Point mutations in a nanobody against a MerR family regulator

The target was a MerR family transcriptional regulator from Bacillales, or possibly one domain of it: MTYHFEIGWCSMRYRLCELPELLEIPRTTIRNWLTIFHEFIPTVHQGKSVFYDQHAVSVLKRIRFLREHLYSHSTIKEILLEEGYETVVITSVI

The starting binder was this nanobody, numbered sequentially rather than by an antibody scheme: QVQLVESGGGLVQAGGSLRLSCAASGSNVSFSDSGWYRQAPGKQRELVAAITKRGITNYADSVKGRFTLSRDNAKNTVYLQMNSLKPEDTAVYYCNVLEQPMYWGQGTQVTVSS

Computed backbone of the complex, before any changes:
């Protein structure tokens, strides 16, 4: 757990290195999922550091469950959309 | 507390069909994602089929095309239709509700004779 600077506004944010223990998922697996499912996993940038909030954690937990039940990556994306997990907004639609 | 009751198991000849049911009851629980597992004597429990709350299914390769998982949310029940049964499908079949904590039923025996 990383100490954060949010005085008066307390929220839990995690670095990538903290996620494997929190989620009981190997780090390499999490990195793969962050790549594959990037549109569903928001990041919080603070200076040069990248953090993951509770929304990101809940998406990763959902992916873990679905992978444990052998759903393919493409089917998982369909499920996440259908269940109302928001995609990360792409600001440049060209 | 969720209570799960599996039913529909029994003895059937190879090539036959069975329909398993898993009914969930308990205080204020909507039936969530669910799955069926099986365990033959001396073997590890294995996933058979899973279904999301919205009805998206997945199947183990060994049962694809033969088994169909469906749900009736109004009755908090999932159904596993098993067709073209083989002796290797003989096992105790367990359903679960995939919540925190994960809940299991007591199992129902399926025996497929050759």
């Amino acid at each position: 757990m990383t100490y954060h600077f949010e005085i008066g506004w307390c929220s839990m944010r995690y670095r990538l290195c903290e996620l494997p223990e929190l989620l009981e998922i190997p780090r390499t697996t999490i990195r793969n999922w962050l790549t594959i499912f990037h549109e569903f996993i928001p990041t919080v940038h603070q200076g040069k550091s990248v953090f993951y909030d509770q929304h990101a954690v809940s998406v990763l937990k959902r992916i873990r469950f679905l992978r444990e039940h052998l759903y393919s990556h493409s089917t998982i994306k369909e499920i996440l959309l259908e269940e109302g997990y928001e995609t990360v907004v792409i600001t440049s639609v060209i | 507390q969720v209570q799960l009751v599996e039913s529909g198991g029994g003895l059937v000849q190879a090539g036959g069909s069975l329909r398993l049911s898993c009914a969930a009851s308990g205080s204020n629980v909507s039936f969530s994602d669910s799955g069926w597992y099986r365990q033959a004597p001396g073997k590890q429990r294995e996933l058979v089929a899973a279904i999301t709350k919205r009805g998206i299914t997945n199947y183990a390769d060994s049962v694809k095309g033969r088994f169909t998982l469906s749900r009736d949310n109004a009755k908090n029940t999932v159904y596993l239709q098993m067709n073209s049964l083989k002796p290797e499908d003989t096992a105790v079949y367990y359903c679960n509700v995939l919540e925190q904590p994960m809940y299991w039923g007591q199992g129902t025996q399926v025996t497929v004779s050759s």

All structures and effects on binding described here were computed, and none should be taken as an experimental result.

With D33L, in CDR1, predicted binding weakened. In the starting nanobody, which served as the template, Asp33 formed a salt bridge with the target's Arg62 and rested against Phe65, although it also lay near the like-charged Glu83. The leucine design could not be placed on the target with confidence. Leucine cannot pair with arginine, so the salt bridge was probably worth more than any relief from repulsion.

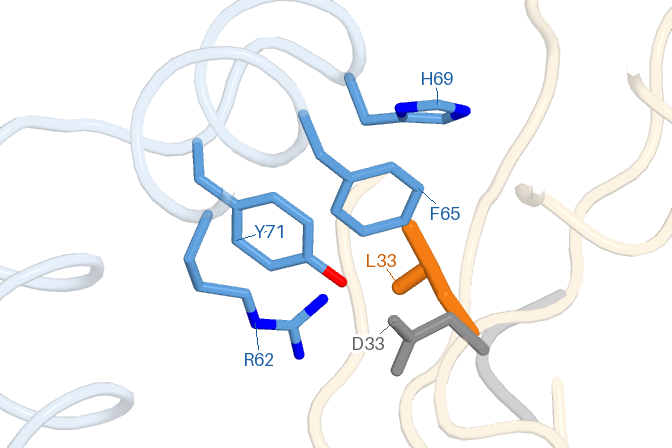
D33L laid onto the template's pose, with the old side chain in gray, the new one in orange, and the target's Arg62, Phe65, His69 and Tyr71 in blue. Throughout, dashed lines are the polar contacts of just the one model drawn; the text counts only contacts that most of the models share.

The next design tested N58I, in CDR2, and the prediction was reduced binding. Asn58 had hydrogen-bonded to the backbone of His69 and Leu70 in a target loop and packed against Tyr71. The isoleucine design gave no reliable pose, leaving the cause uncertain, but a bulky, branched side chain may have been hard to fit so near that backbone. The template kept Asn58.

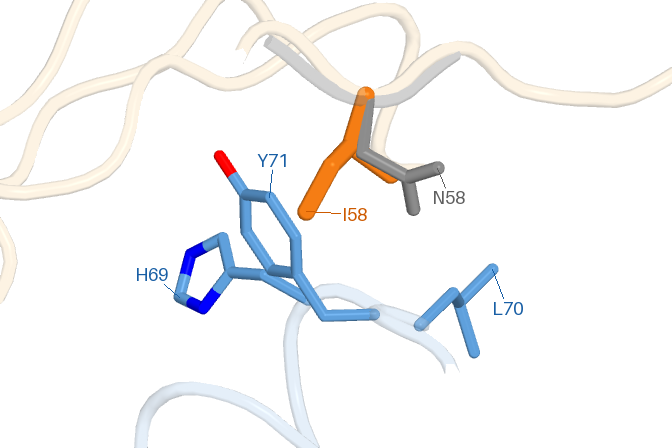
N58I laid onto the template's pose, with the target's His69, Leu70 and Tyr71.

After R54V, also in CDR2, the binder was expected to bind more tightly. Arg54 had lain against the target's Glu82 and hydrogen-bonded to its backbone, without forming a salt bridge. Valine gave up that bond but packed against both Glu82 and Glu83, and the binder's Thr52 gained contact with the target's Tyr71. A compact side chain may have let the loop settle closer, showing that an acidic patch need not be met with a positive charge. This design became the template.

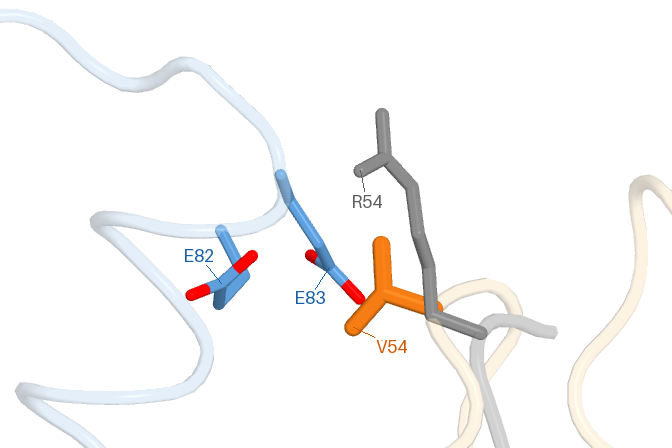
R54V beside the target's Glu82 and Glu83.

In this binder, I51W sharply reduced predicted binding. Ile51, in CDR2, only grazed the target's Tyr71, and the tryptophan design had no dependable pose. This position usually points into a nanobody's own core, so the mutation may have disturbed the support beneath CDR2. It was discarded.

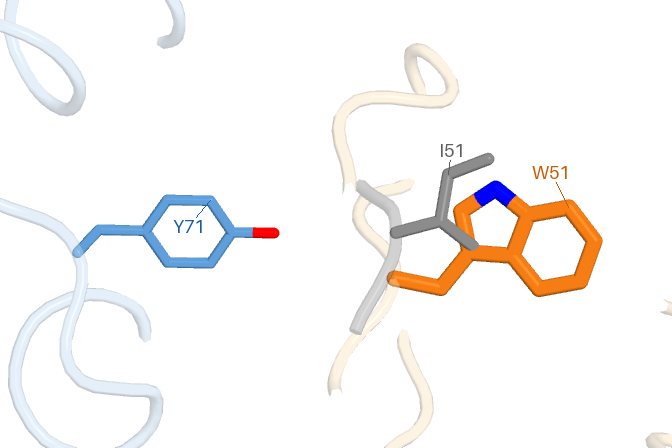
I51W with the target's Tyr71.

Predicted affinity after E99Q stood about level with that of the template. Neither Glu99 nor its replacement, in CDR3, made a lasting contact with the target. Removing the charge therefore seemed to matter little, and the template was unchanged.

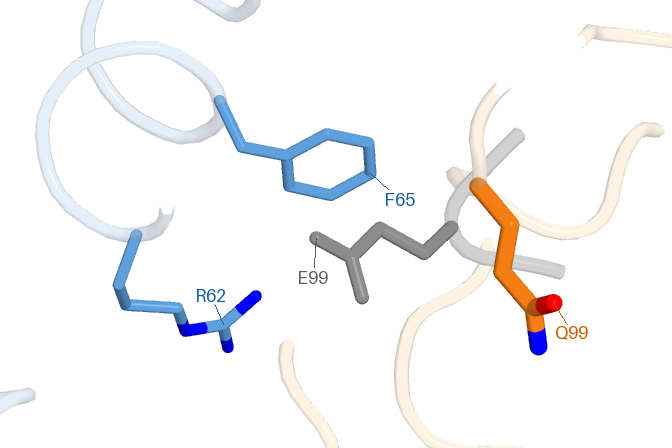
E99Q with the target's Arg62 and Phe65.

With T52V, predicted binding improved. Thr52, in CDR2, packed against the target's Tyr71 and Ile79, and valine kept the same partners. The two side chains have nearly the same shape, but valine carries a methyl group where threonine has a hydroxyl. Burying an unpaired hydroxyl is costly, so the gain probably came from a better chemical match to these aromatic and aliphatic neighbors. The template now carried R54V and T52V.

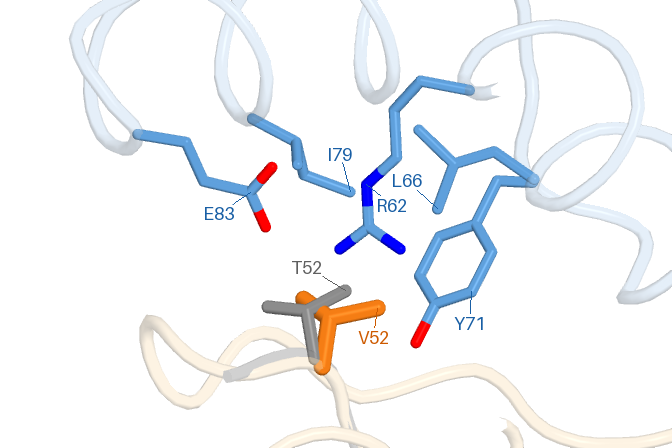
T52V among the target's Arg62, Leu66, Tyr71, Ile79 and Glu83.

E99Q was then tried on the updated template, and the prediction was essentially no change in binding. As before, neither glutamate nor glutamine stayed in contact with the target, which offered the mutation little to act on. Glu99 was retained.

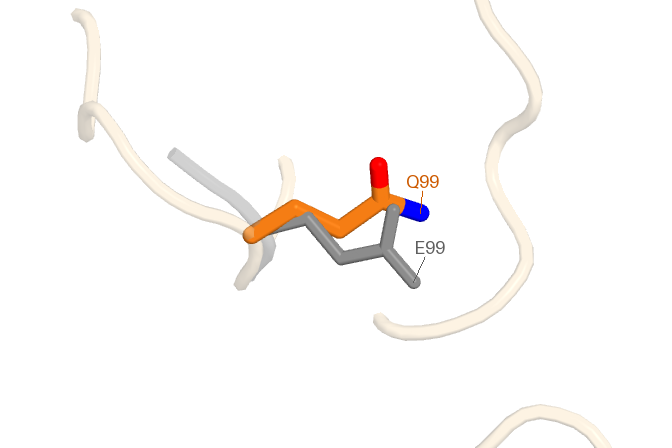
E99Q, with no target residue close enough to be drawn.

After I51Y, the binder was expected to bind much more loosely. Tyrosine, like isoleucine, only brushed the target's Tyr71, so the contacts did not explain the loss. As with tryptophan, a poor fit within the nanobody was a plausible cause, and the mutation was dropped.

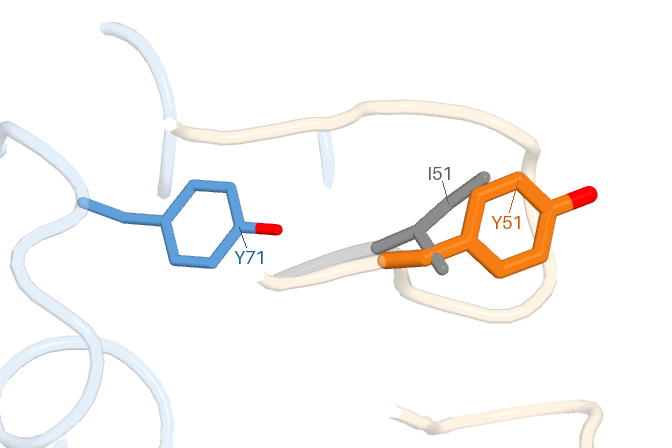
I51Y with the target's Tyr71.

In this binder, I56L greatly reduced predicted binding. Ile56, in CDR2, made a backbone hydrogen bond to the target's Tyr71 and packed against Glu78 and Ile79 on a target helix. Leucine kept all of these, so the contacts alone gave no explanation. Isoleucine branches closer to the backbone and favors an extended strand, and that shape may have suited the site better than its isomer's. Ile56 stayed.

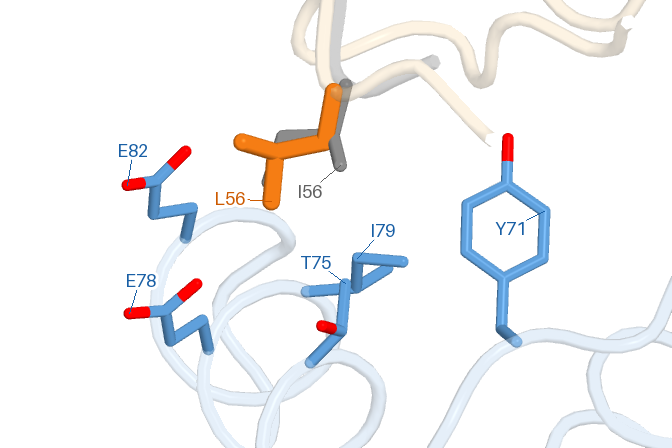
I56L with the target's Tyr71, Thr75, Glu78, Ile79 and Glu82.

Predicted affinity after A50Y remained close to that of the template. Ala50, in CDR2, packed against the target's His69 and Tyr71 and made a backbone hydrogen bond to Tyr71. Tyrosine kept that bond and the His69 contact, but packed against Phe65 in place of Tyr71. Meanwhile, the binder's Asp33 lost its contact with Phe65, and its Leu98 lost contact with His69. The ring apparently took over surface that its neighbors had already covered, and the mutation was not adopted.

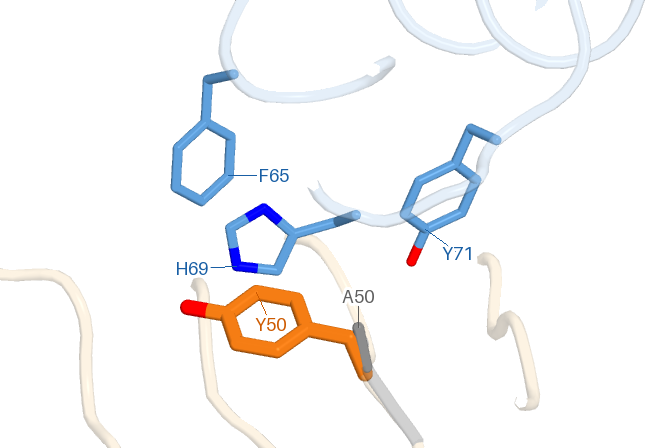
A50Y with the target's Phe65, His69 and Tyr71.

With N58R, predicted binding weakened severely. Arginine kept the asparagine's hydrogen bond to the backbone of the target's Leu70, lost the one to His69, and packed against Leu70 as well as Tyr71. The added packing did not compensate. As with isoleucine, the side chain may have been too bulky to sit comfortably against this loop, and the design was set aside.

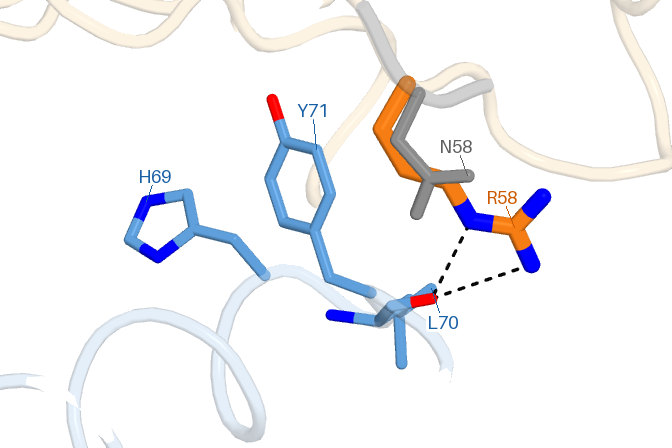
N58R beside the target's His69, Leu70 and Tyr71.

For I51F, the prediction was a steep drop in binding. Phenylalanine made only the same marginal contact with the target's Tyr71 as isoleucine, while the neighboring binder residue Ala50 stopped packing against Tyr71. That loss was consistent with a mutation at position 51 shifting the CDR2 strand and acting on the interface indirectly. Ile51 was kept.

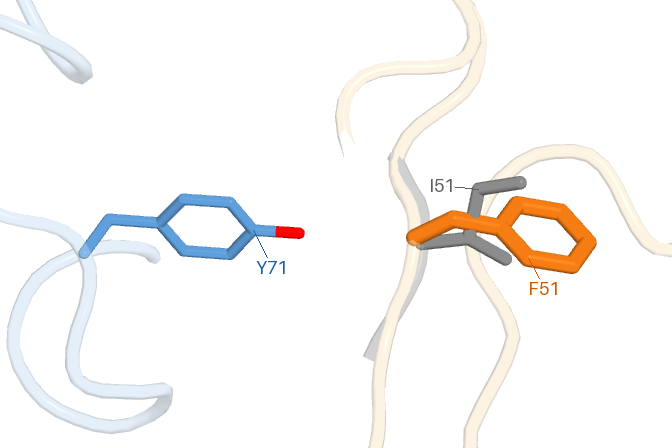
I51F with the target's Tyr71.

After V52F, the binder was expected to bind far more loosely. Val52 had nestled against the target's Tyr71 and Ile79, whereas the phenylalanine design could not be confidently positioned. Together with T52V, this suggested a site that rewarded a nonpolar side chain but had room for only a small one. The template kept valine.

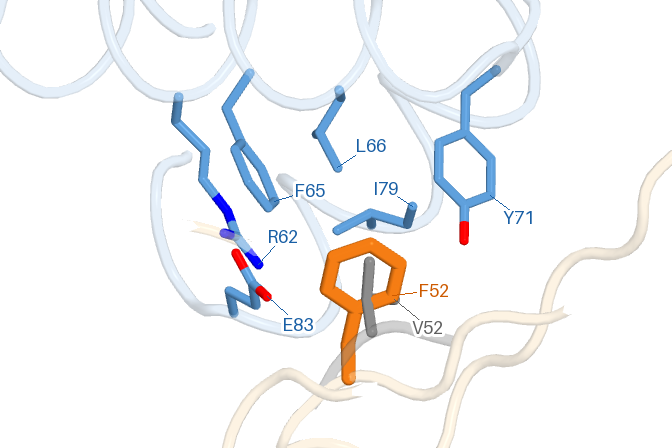
V52F among the target's Arg62, Phe65, Leu66, Tyr71, Ile79 and Glu83.

In this binder, N58F strongly reduced predicted binding. Phenylalanine packed against the target's Leu70 and Tyr71 but could not make the asparagine's hydrogen bonds to the loop backbone. In addition, the binder's framework residue Leu47 lost contact with Leu70, and its Ala50 lost contact with His69. The ring may have wedged the two surfaces apart, and it was not carried forward.

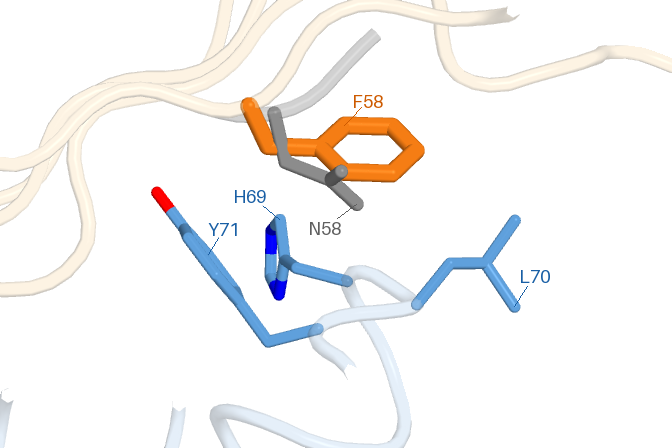
N58F beside the target's His69, Leu70 and Tyr71.

Predicted affinity after N58A stood above that of the template. Alanine, like phenylalanine, gave up the hydrogen bonds to the target's loop and packed against Leu70 and Tyr71, so those bonds were evidently dispensable. Elsewhere in the binder, Val52 gained a backbone hydrogen bond to the target's Tyr71, and Glu99 came to rest against Phe65. The target's His69 lost a hydrogen bond from the binder's Tyr37 and its packing with Ala50. Since isoleucine, arginine and phenylalanine had all fared worse than asparagine, size seemed the deciding property, with a small residue letting CDR2 seat more favorably. N58A joined R54V and T52V in the template.

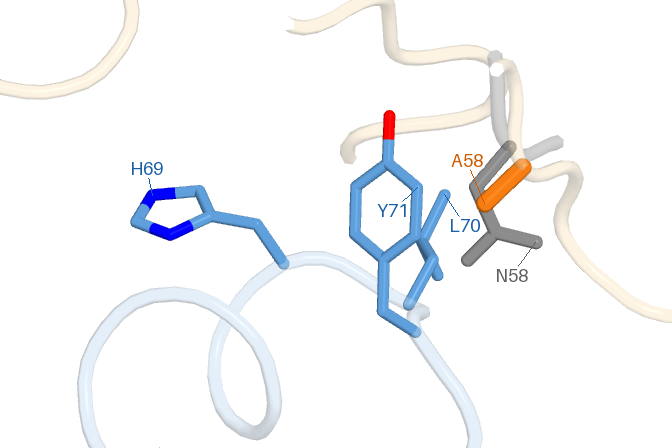
N58A beside the target's His69, Leu70 and Tyr71.

With I51D, predicted binding fell steeply. Aspartate, like isoleucine, scarcely reached the target's Tyr71, so the contacts again offered no explanation. Because a small charged residue fared badly just as the aromatic ones had, excess bulk could not be the whole story. The position probably needed both the shape and the nonpolar character of isoleucine, which was retained.

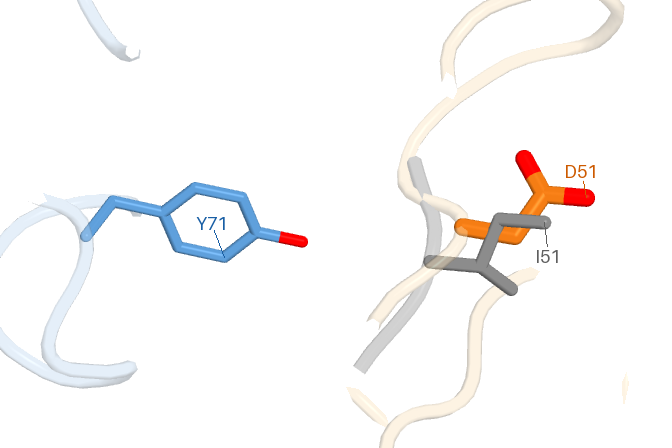
I51D with the target's Tyr71.

Another design tested T57A, and binding was predicted to stay about the same. Thr57, in CDR2, lay at the fringe of the interface with only a glancing contact to the target's Tyr71, and alanine did likewise. The threonine side chain appeared to contribute little, and the template was left as it was.

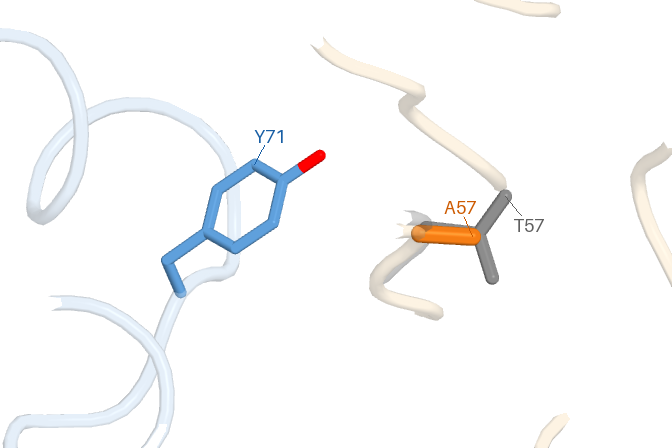
T57A with the target's Tyr71.

After T57Y, the binder was expected to bind more loosely. Tyrosine engaged the target's Tyr71 no more than threonine had, although the binder's Lys53 gained a contact with the target's Glu83. These contacts did not account for the decline. Since alanine had been tolerated, the large ring may have nudged CDR2 into a less favorable position. The mutation was not kept.

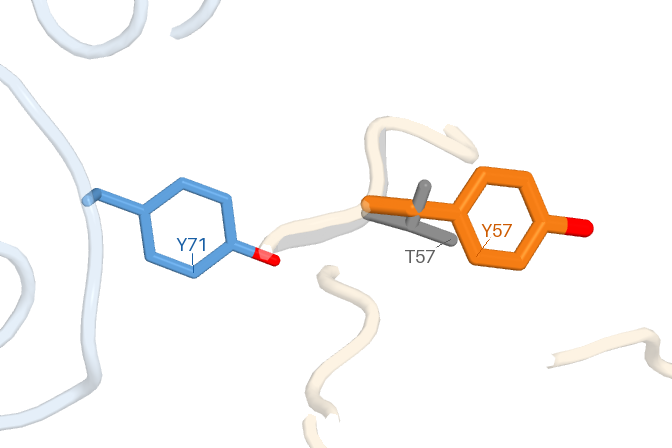
T57Y with the target's Tyr71.

The best design overall carried T52V, R54V and N58A. It had a confidently modelled interface and was predicted to bind far better than the starting nanobody.

Its sequence was: QVQLVESGGGLVQAGGSLRLSCAASGSNVSFSDSGWYRQAPGKQRELVAAIVKVGITAYADSVKGRFTLSRDNAKNTVYLQMNSLKPEDTAVYYCNVLEQPMYWGQGTQVTVSS

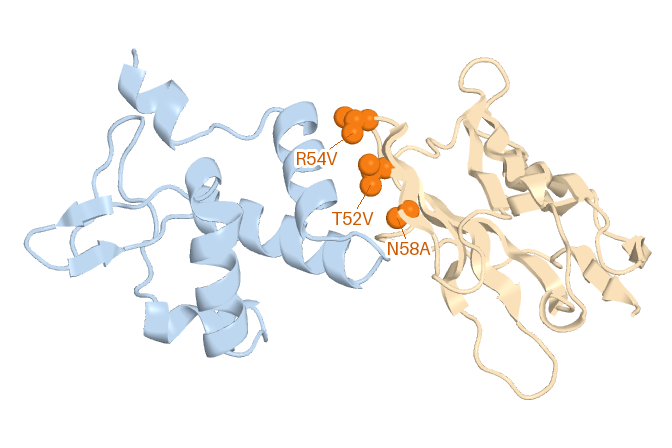
The whole final complex, with the target in pale blue, the binder in pale orange, and the side chains that differ from the start as orange spheres.

Taken together, the predictions favored a compact, largely nonpolar CDR2 lying against the target's loop from His69 to Tyr71 and the adjacent helix. The target's Tyr71 was the center of this interface, forming hydrogen bonds with the binder's backbone at positions 50, 52 and 56. The preferred binder side chains were valine at 52 against Tyr71 and Ile79, valine at 54 against Glu82 and Glu83, isoleucine at 56 against Glu78 and Ile79, and alanine at 58 against Leu70 and Tyr71.

Outside CDR2, the predictions favored keeping the binder's Asp33 as an acidic partner for the target's Arg62. The binder's Leu47 and Leu98 supplied nonpolar cover, the former for His69 and Leu70 and the latter for Phe65 and His69, although neither was varied. Tyrosine at binder position 50 and alanine at 57 were tolerated without benefit, as was glutamine at 99 before that position came into contact with the target.

The predictions argued against bulky side chains at binder positions 52, 57 and 58, against leucine at 33 or 56, and against aromatic or acidic replacements for Ile51, despite its slight contact with the target. On this surface, they favored small, well-fitted side chains over larger ones that reached for additional contacts.